Antibody replacements at a charged and aromatic site on a bacterial ABM domain

The site on this bacterial ABM domain-containing protein mixes aromatic and small nonpolar side chains with lysines, arginines and glutamate. A binder must cover the nonpolar surface while compensating the charged groups for any water it displaces. Replacements in an antibody Fv were examined against this problem. All structures were predicted and all binding outcomes calculated from them; nothing was measured.

Target sequence: MIRIVKMTFKEDKVDEFLKIFNQNKNQIRNFEGVEALELLNDKDNSNIFFTYSTWKSEEHLNNYRNSALFNTVWNSTKVLFSGKAEAWSVEKVTREKGQGTRARDKGQVAKRNTSTGSV

Starting Fv: VH: EVQLVESGGGLVQPGGSLRLSCAASGFTFKYDRSNWVRQAPGKGLEWVGQIRQSGSGYTTHYAESVKGRFTISRDDSKNSLYLQMNSLKTEDTAVYYCAREVYINGLSIYWGQGTTVTVSS VL: DIVMTQTPLSLSVTPGQPASISCKSSQSLKDDFNDIQLNWVLQKPGQSPQRLIYEASNRDSGVPDRFSGSGSGTDFTLKISRVEAEDVGVYYCMQSLSGWTFGQGTKLEIK

Backbone model:
Amino acid sequence: MIRIVKMTFKEDKVDEFLKIFNQNKNQIRNFEGVEALELLNDKDNSNIFFTYSTWKSEEHLNNYRNSALFNTVWNSTKVLFSGKAEAWSVEKVTREKGQGTRARDKGQVAKRNTSTGSV
Amino acid sequence: EVQLVESGGGLVQPGGSLRLSCAASGFTFKYDRSNWVRQAPGKGLEWVGQIRQSGSGYTTHYAESVKGRFTISRDDSKNSLYLQMNSLKTEDTAVYYCAREVYINGLSIYWGQGTTVTVSS
Amino acid sequence: DIVMTQTPLSLSVTPGQPASISCKSSQSLKDDFNDIQLNWVLQKPGQSPQRLIYEASNRDSGVPDRFSGSGSGTDFTLKISRVEAEDVGVYYCMQSLSGWTFGQGTKLEIK
Repeated sequence: MIRIVKMTFKEDKVDEFLKIFNQNKNQIRNFEGVEALELLNDKDNSNIFFTYSTWKSEEHLNNYRNSALFNTVWNSTKVLFSGKAEAWSVEKVTREKGQGTRARDKGQVAKRNTSTGSV
Repeated sequence: EVQLVESGGGLVQPGGSLRLSCAASGFTFKYDRSNWVRQAPGKGLEWVGQIRQSGSGYTTHYAESVKGRFTISRDDSKNSLYLQMNSLKTEDTAVYYCAREVYINGLSIYWGQGTTVTVSS
Repeated sequence: DIVMTQTPLSLSVTPGQPASISCKSSQSLKDDFNDIQLNWVLQKPGQSPQRLIYEASNRDSGVPDRFSGSGSGTDFTLKISRVEAEDVGVYYCMQSLSGWTFGQGTKLEIK
């Protein structure tokens, strides 16, 4: 499964976030069930970042979210935000139109509230 | 000092329309979730709806009691939040507050002073 | 829809004595980041609402330490260790997980 997390930072806190991420990215990448981890930056908004991560299963993602590693990284990261973080759990579309998984179908608050876990 | 000031309240007949504004000062609201909350005379607080930031497509969410009749919008260039109220009913009579979530040192909520809407024949 | 239920709806307290307010939610208030989206809001007479507690147990800036929040899952409590005259007003629990939902409110009075 693919997990996308959007984070909006205070503009003067971007460098501090990048230090936190770089210090922890190898531990996160090596956490049980992580298959890939990328950090992306919005082309037009330098203070907006996305983590794109691939997980063996939702159970592995939940184990990470309940871990001391996540708790430490998240608590130090969230104090740097200028907006509320958002997240989606998605699958690649491998079928004809209308059979794929959609990230935002039932109201964004409810979807984000059930499936966020990465920095 | 961050301040939120609601305006546009008044007396209106059932079936009428009214537009409320919430002007912010002392802080530039761009990445926040913004809410309208109302309080009928002698009653508790009731959430009306929420609008999200531009990066989330300004998506909106409404309480069932107002869905289809009320529309929340924002103009970040004017640091302002709006509530368009259509097909007003007597049960919409309330003080209307804007409440804006903002990250300063963690998540904060700023409230306006409220504006009174009276829907009466 | 998330339902928030407060008890008691009215509370009369002798100054200097403790007060306790309970709030139950119809479902878990943990968000996608394992943060608890439960808030306590106070409306003093003639004033706009103000938040006291966020994420179940964190005091907002400027809130006296005699206020404390606790709980997890669906059961939450606001405690005031020593009630003072300025504490009068209506206390609401509020979920912020899916839109906002207020409890019915608890009116705190001094007797």

HC and LC mark the antibody's heavy and light chains, and residues without either label belong to the target. Numbering is sequential along each chain. Each design was made from and compared with the reference, meaning the best design so far, initially the starting Fv.

1. LC Q37Y/S96W replaced a CDR-L1 glutamine that hydrogen-bonded to Lys84 and a CDR-L3 serine that grazed the same lysine. Computed binding went down sharply, and the pair was dropped. No reliable pose emerged, so crowding of Lys84 by two large rings was only a possible explanation.

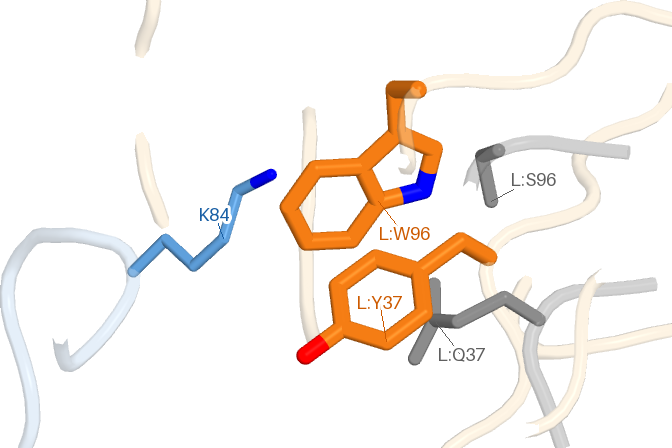
LC Q37Y/S96W beside Lys84, with old side chains in gray, new ones in orange and target residues in blue. Each close-up shows one of several predicted models, with close polar atoms joined by dashes; the text counts only contacts that most of the models share.

2. LC F33W/D35W altered CDR-L1, where the phenylalanine lay against Val5, Phe70, Trp74, Ala85 and Thr116, and the aspartate made a hydrogen bond to Trp74 and a salt bridge to Lys78. The modelled interaction got far weaker, leaving the reference unchanged. The antibody could not be placed with confidence. Tryptophan cannot form the salt bridge, but added bulk at either position may also have mattered.

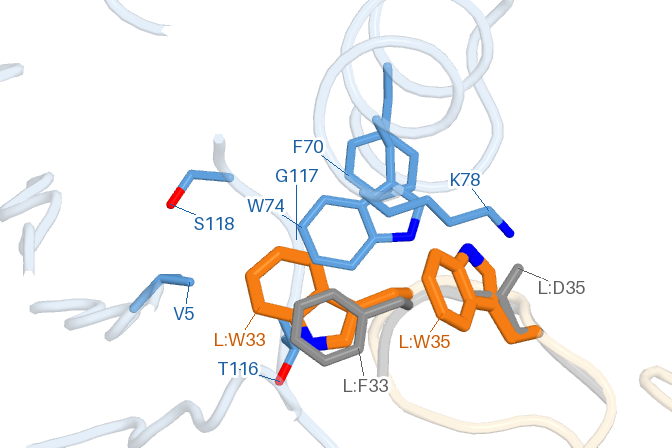
LC F33W/D35W laid onto the reference pose, with target Val5, Phe70, Trp74 and Lys78.

3. LC D32Y/F33S changed the same phenylalanine and an adjacent aspartate that lightly touched Arg3, Arg65, Ala87 and the target's C-terminal stretch. The pair was predicted to destabilize the complex greatly and was discarded. Its pose was uncertain. Serine would probably leave the nonpolar patch uncovered, although its effect could not be separated from the tyrosine's.

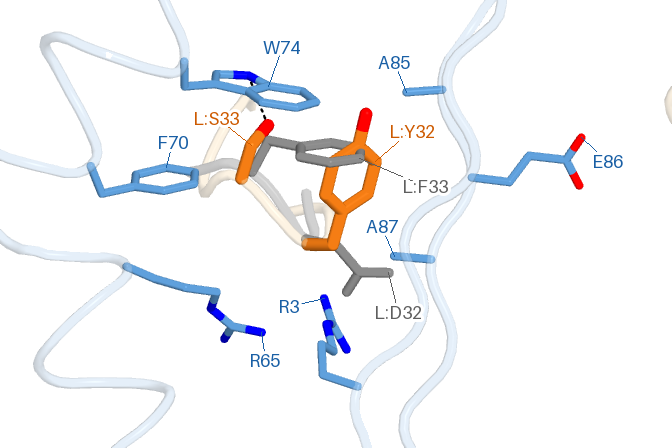
LC D32Y/F33S near target Arg3, Arg65, Phe70 and Trp74.

4. LC F33I exchanged only the ring that rested on the patch around Val5 and Trp74. Computed binding fell steeply, and phenylalanine was retained. There was no dependable pose to inspect, but the result suggested that hydrophobicity alone was insufficient: a short, branched side chain may not reproduce the fit of a flat ring.

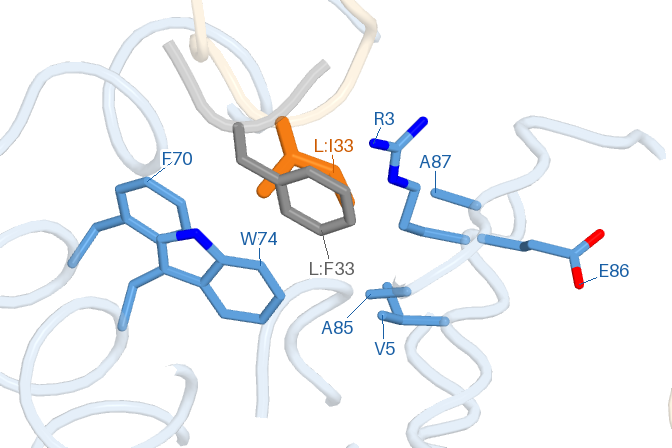
LC F33I with target Val5, Phe70, Trp74 and Ala85.

5. HC R33W replaced a CDR-H1 arginine that lay against Lys84, bringing two positive charges together. The replacement was predicted to boost binding, and this design became the reference. Tryptophan packed against Lys84 and Glu86, while HC Ser56 gained a hydrogen bond to Lys6. The neutral ring probably relieved repulsion and offered a broad face to the lysine's hydrocarbon stem.

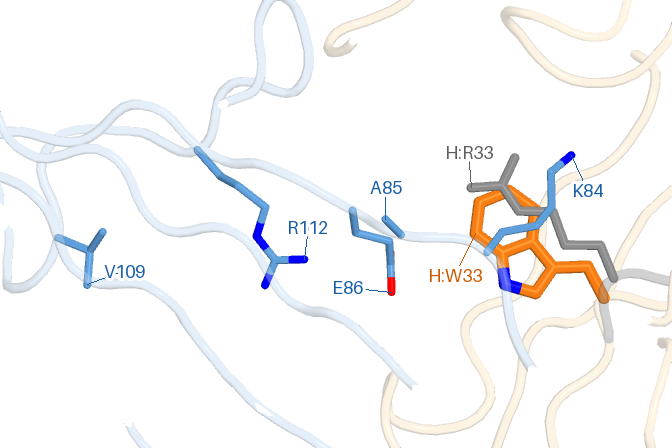
HC R33W beside target Lys84, Ala85 and Glu86.

6. HC W33P/LC F33M changed the tryptophan on Lys84 and Glu86 along with the phenylalanine, which now contacted Val5, Trp74, Ala85, Glu86, Ala87 and Gly117. A much weaker modelled interaction resulted, and neither replacement was kept. No pose could be trusted. Loss of either ring, or proline's constraint on the backbone, could have been responsible.

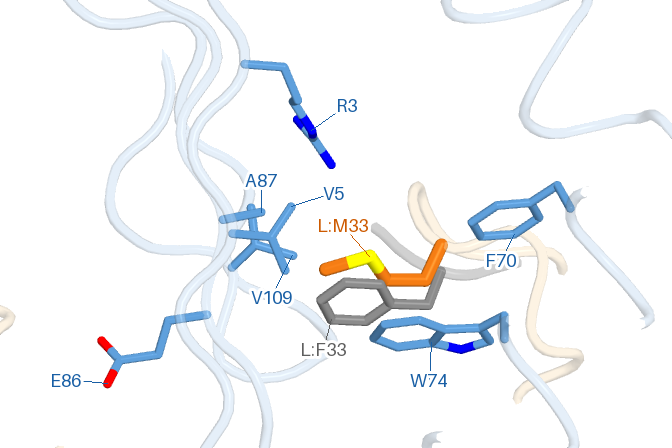
LC F33M with target Val5, Phe70, Trp74 and Ala87.

7. HC G57S/LC F33M paired the same phenylalanine replacement with one at a CDR-H2 glycine that had no persistent target contact. Computed binding went down, so the reference stood. Serine likewise made no lasting contact. Methionine kept Trp74 and Gly117 and reached Phe70, Thr116 and Ser118, but left Val5 and Ala85 through Ala87. New contacts elsewhere, including LC Asp31 with Thr116, evidently did not compensate. The milder loss than in design 6 suggested that proline had contributed there.

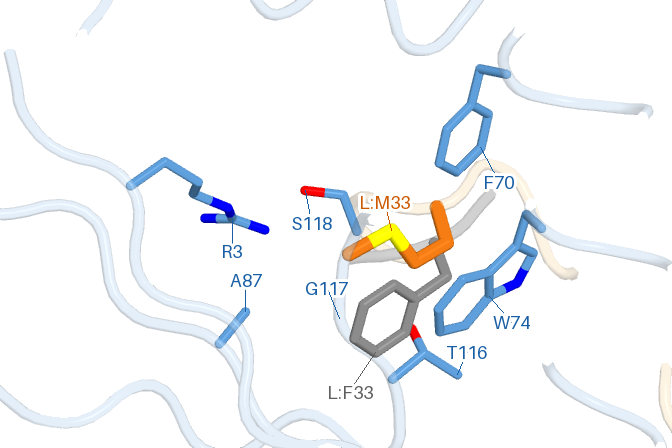
LC F33M near target Phe70, Trp74, Thr116, Gly117 and Ser118.

8. HC W33D/G55W replaced the tryptophan on Lys84 and Glu86 and a CDR-H2 glycine whose backbone hydrogen-bonded to Lys6. The pair was predicted to diminish binding greatly and was set aside. The new tryptophan contacted Lys6, Ile48 and Phe50 and hydrogen-bonded to Asp42, but the pose shifted. Aspartate scarcely reached Lys84 despite its complementary charge, and hydrogen bonds from HC Gln53 to Thr8 and HC Ser56 to Lys6 disappeared. Lost packing, new bulk or both may have displaced the antibody.

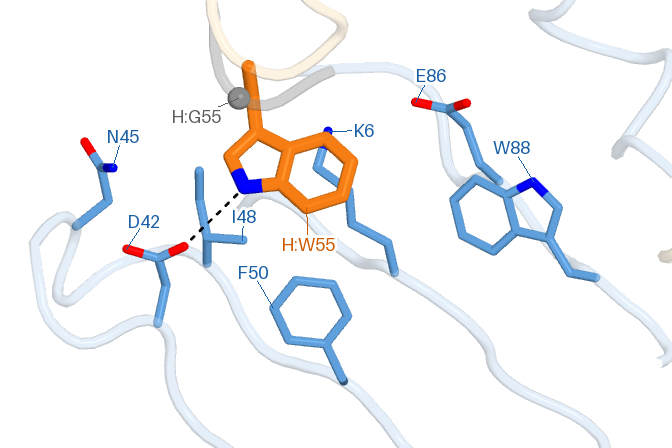
HC G55W among target Lys6, Asp42, Ile48 and Phe50.

9. HC R52K/G55T changed an arginine salt-bridged to Glu86 and the glycine bonded to Lys6. The modelled interaction got stronger, and both replacements entered the reference. Lysine preserved the salt bridge. Threonine kept the backbone bond, added a further hydrogen bond to Lys6 and packed against Ile48, although HC Gln53 lost its bond to Thr8. A small side chain with hydroxyl and methyl groups plausibly suited this mixed surface, but neither replacement was tested alone.

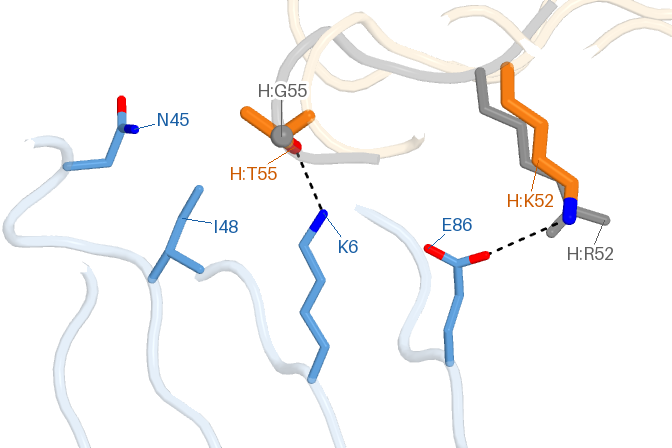
HC R52K/G55T with target Lys6, Asn45, Ile48 and Glu86.

10. HC I104E/LC E55W altered a CDR-H3 isoleucine that brushed Lys10 and a CDR-L2 glutamate salt-bridged to Lys78. This combination was predicted to destabilize the complex and was not retained. The new glutamate found no steady partner, tryptophan lay against Lys78, and LC Asp32 and LC Phe33 lost their packing on Ala87. Giving up a charge pair without gaining another was a likely cost.

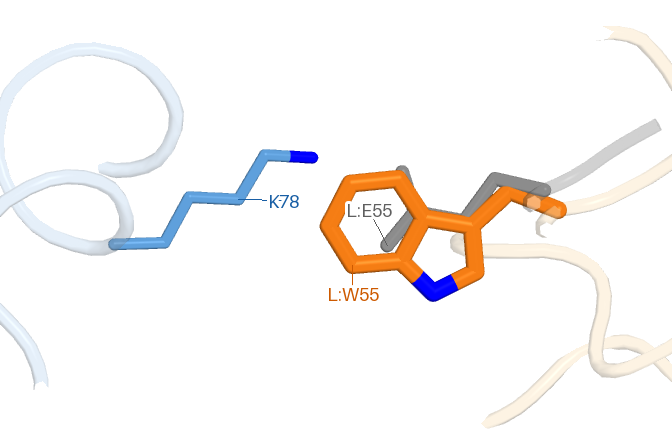
LC E55W beside target Lys78.

11. LC F33L replaced the ring spanning Val5, Trp74, Ala85 through Ala87 and Gly117. Computed binding declined, and phenylalanine stayed. Leucine packed only against Ala87 and Thr116. Its loss of Val5 and Trp74 supported the inference that this patch favored phenylalanine's reach and shape.

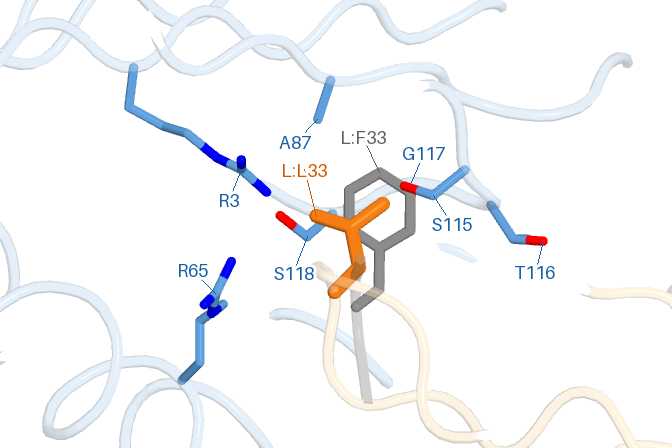
LC F33L near target Arg3, Arg65, Ala87 and Thr116.

12. HC I109L changed a CDR-H3 residue with no sustained target contact. The modelled interaction was essentially unchanged, and the reference was kept. Leucine did not engage the target either, consistent with a conservative exchange outside the contact surface.

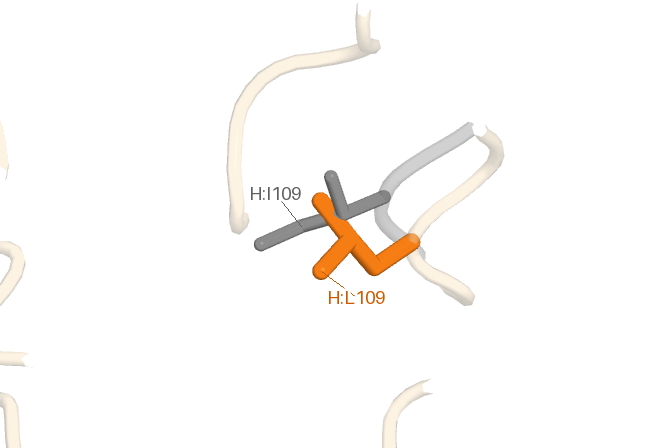
HC I109L, with no target residue near enough to be drawn.

13. HC S56D/LC D35Y replaced a serine hydrogen-bonded to Glu86 and the aspartate that engaged Trp74 and Lys78. A large drop in computed binding followed, and the design was rejected. Its geometry could not be predicted reliably. Repulsion between the new aspartate and Glu86, and loss of the salt bridge to Lys78, were both plausible causes.

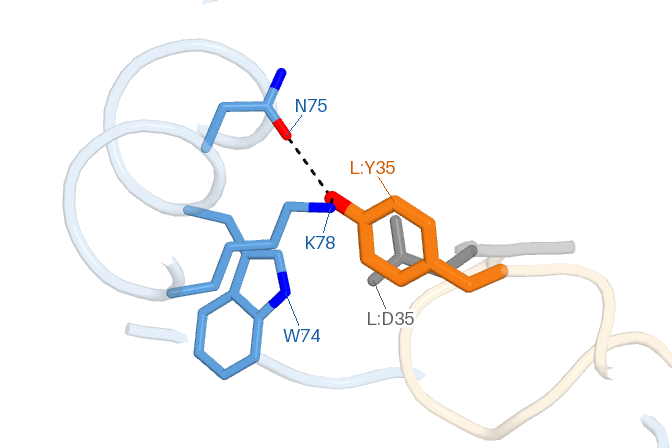
LC D35Y with target Trp74, Asn75 and Lys78.

14. HC W33R put the starting arginine in place of the tryptophan on Lys84 and Glu86. The reversion was predicted to diminish binding, so tryptophan remained. Positive charge again sat beside Lys84. The salt bridges from HC Glu101 to Lys84 and HC Lys52 to Glu86 were lost, as was a hydrogen bond from HC Thr55 to Lys6, suggesting that tryptophan also supported the surrounding polar contacts.

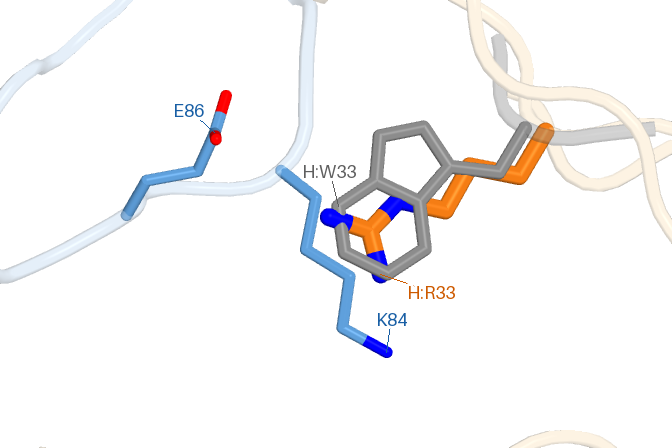
HC W33R beside target Lys84 and Glu86.

15. HC Q53T shortened a CDR-H2 glutamine in marginal contact with Lys6, Thr8 and Gly83. The modelled interaction weakened, and glutamine was kept. Threonine only grazed Lys6. HC Tyr31 gained contacts with Glu11 and Asn47 but left Ser82, and HC Thr55 lost its backbone bond to Lys6. The cost therefore appeared to arise through neighboring residues.

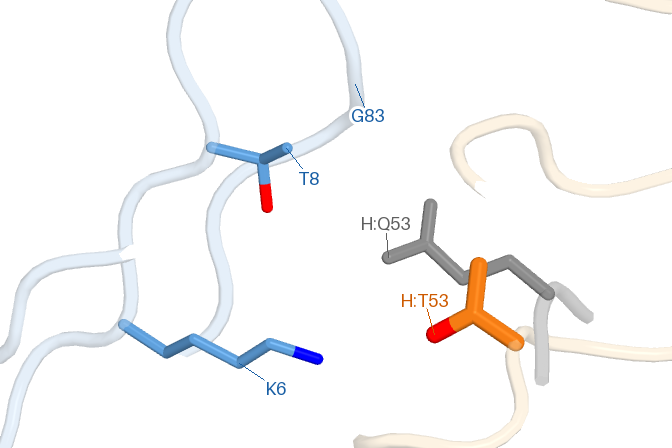
HC Q53T with target Lys6, Thr8 and Gly83.

16. HC Y31N/LC F33V replaced a CDR-H1 tyrosine, which packed against Thr8 and Ser82 and hydrogen-bonded to Asn47, and the phenylalanine on the Val5 and Trp74 patch. The pair was predicted to destabilize the complex severely and went no further. Asparagine hydrogen-bonded to Ser82, valine contacted only Phe70 and Trp74, and HC Thr55 lost a bond to Lys6. The smaller side chains probably covered too little surface, though their separate effects were unresolved.

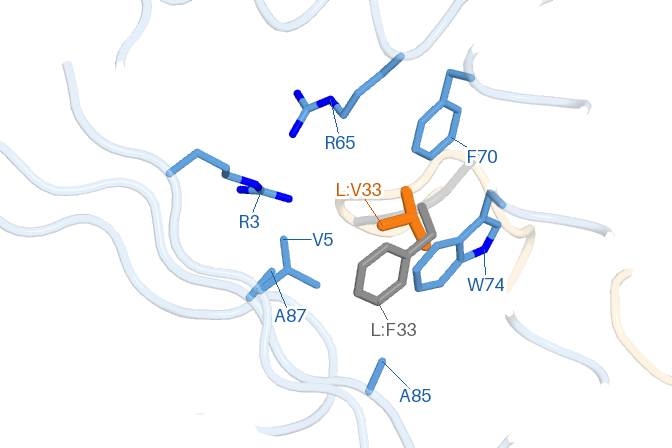
LC F33V near target Val5, Phe70, Trp74 and Ala85.

17. HC S54K/LC L97V changed a CDR-H2 serine and a CDR-L3 leucine, neither in steady contact with the target. Computed binding went up, and both replacements were adopted. Neither new side chain made a lasting contact, so the interface offered no explanation for the gain.

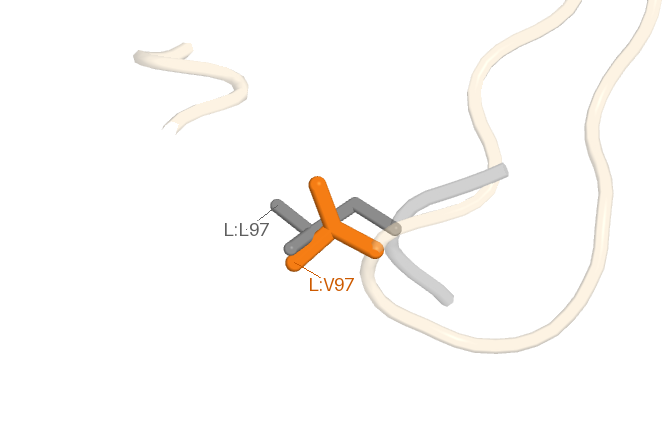
LC L97V, with no target residue close enough to appear.

Design 17 was the best overall, carrying HC R33W/R52K/S54K/G55T and LC L97V. Its computed binding was far stronger than that of the starting Fv, and its interface was predicted with confidence.

Final Fv: VH: EVQLVESGGGLVQPGGSLRLSCAASGFTFKYDWSNWVRQAPGKGLEWVGQIKQKTSGYTTHYAESVKGRFTISRDDSKNSLYLQMNSLKTEDTAVYYCAREVYINGLSIYWGQGTTVTVSS VL: DIVMTQTPLSLSVTPGQPASISCKSSQSLKDDFNDIQLNWVLQKPGQSPQRLIYEASNRDSGVPDRFSGSGSGTDFTLKISRVEAEDVGVYYCMQSVSGWTFGQGTKLEIK

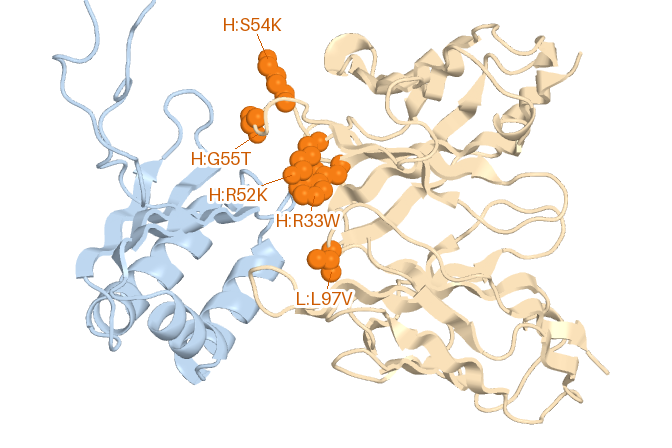
The whole final complex, with the target in pale blue, the antibody in pale orange and side chains that differ from the start as orange spheres.

The predictions favored aromatic packing surrounded by matched polar groups. LC position 33 was best served by phenylalanine over Val5, Trp74 and Ala85 through Ala87, and every design that replaced it lost computed binding. HC position 33 favored tryptophan against Lys84 and Glu86. HC Tyr31 covered Thr8 and Ser82, while HC Tyr103, which was never varied, covered Phe81 through Lys84.

Around these rings, the favored design placed acids opposite the target's bases: LC Asp35 and LC Glu55 at Lys78, HC Glu101 at Lys84, and LC Asp32 at Arg3. HC Lys52 supplied a positive partner for Glu86, the small hydroxyl-bearing HC Thr55 and HC Ser56 bonded to Lys6, and LC Asn34 bonded to Arg65 and Asn66. The predictions argued against arginine at HC position 33, aliphatic substitutes for LC Phe33 and threonine in place of HC Gln53. With less certainty, because the evidence came from paired replacements, they also disfavored trading the polar partners of Lys78 and Lys84 for bulky rings.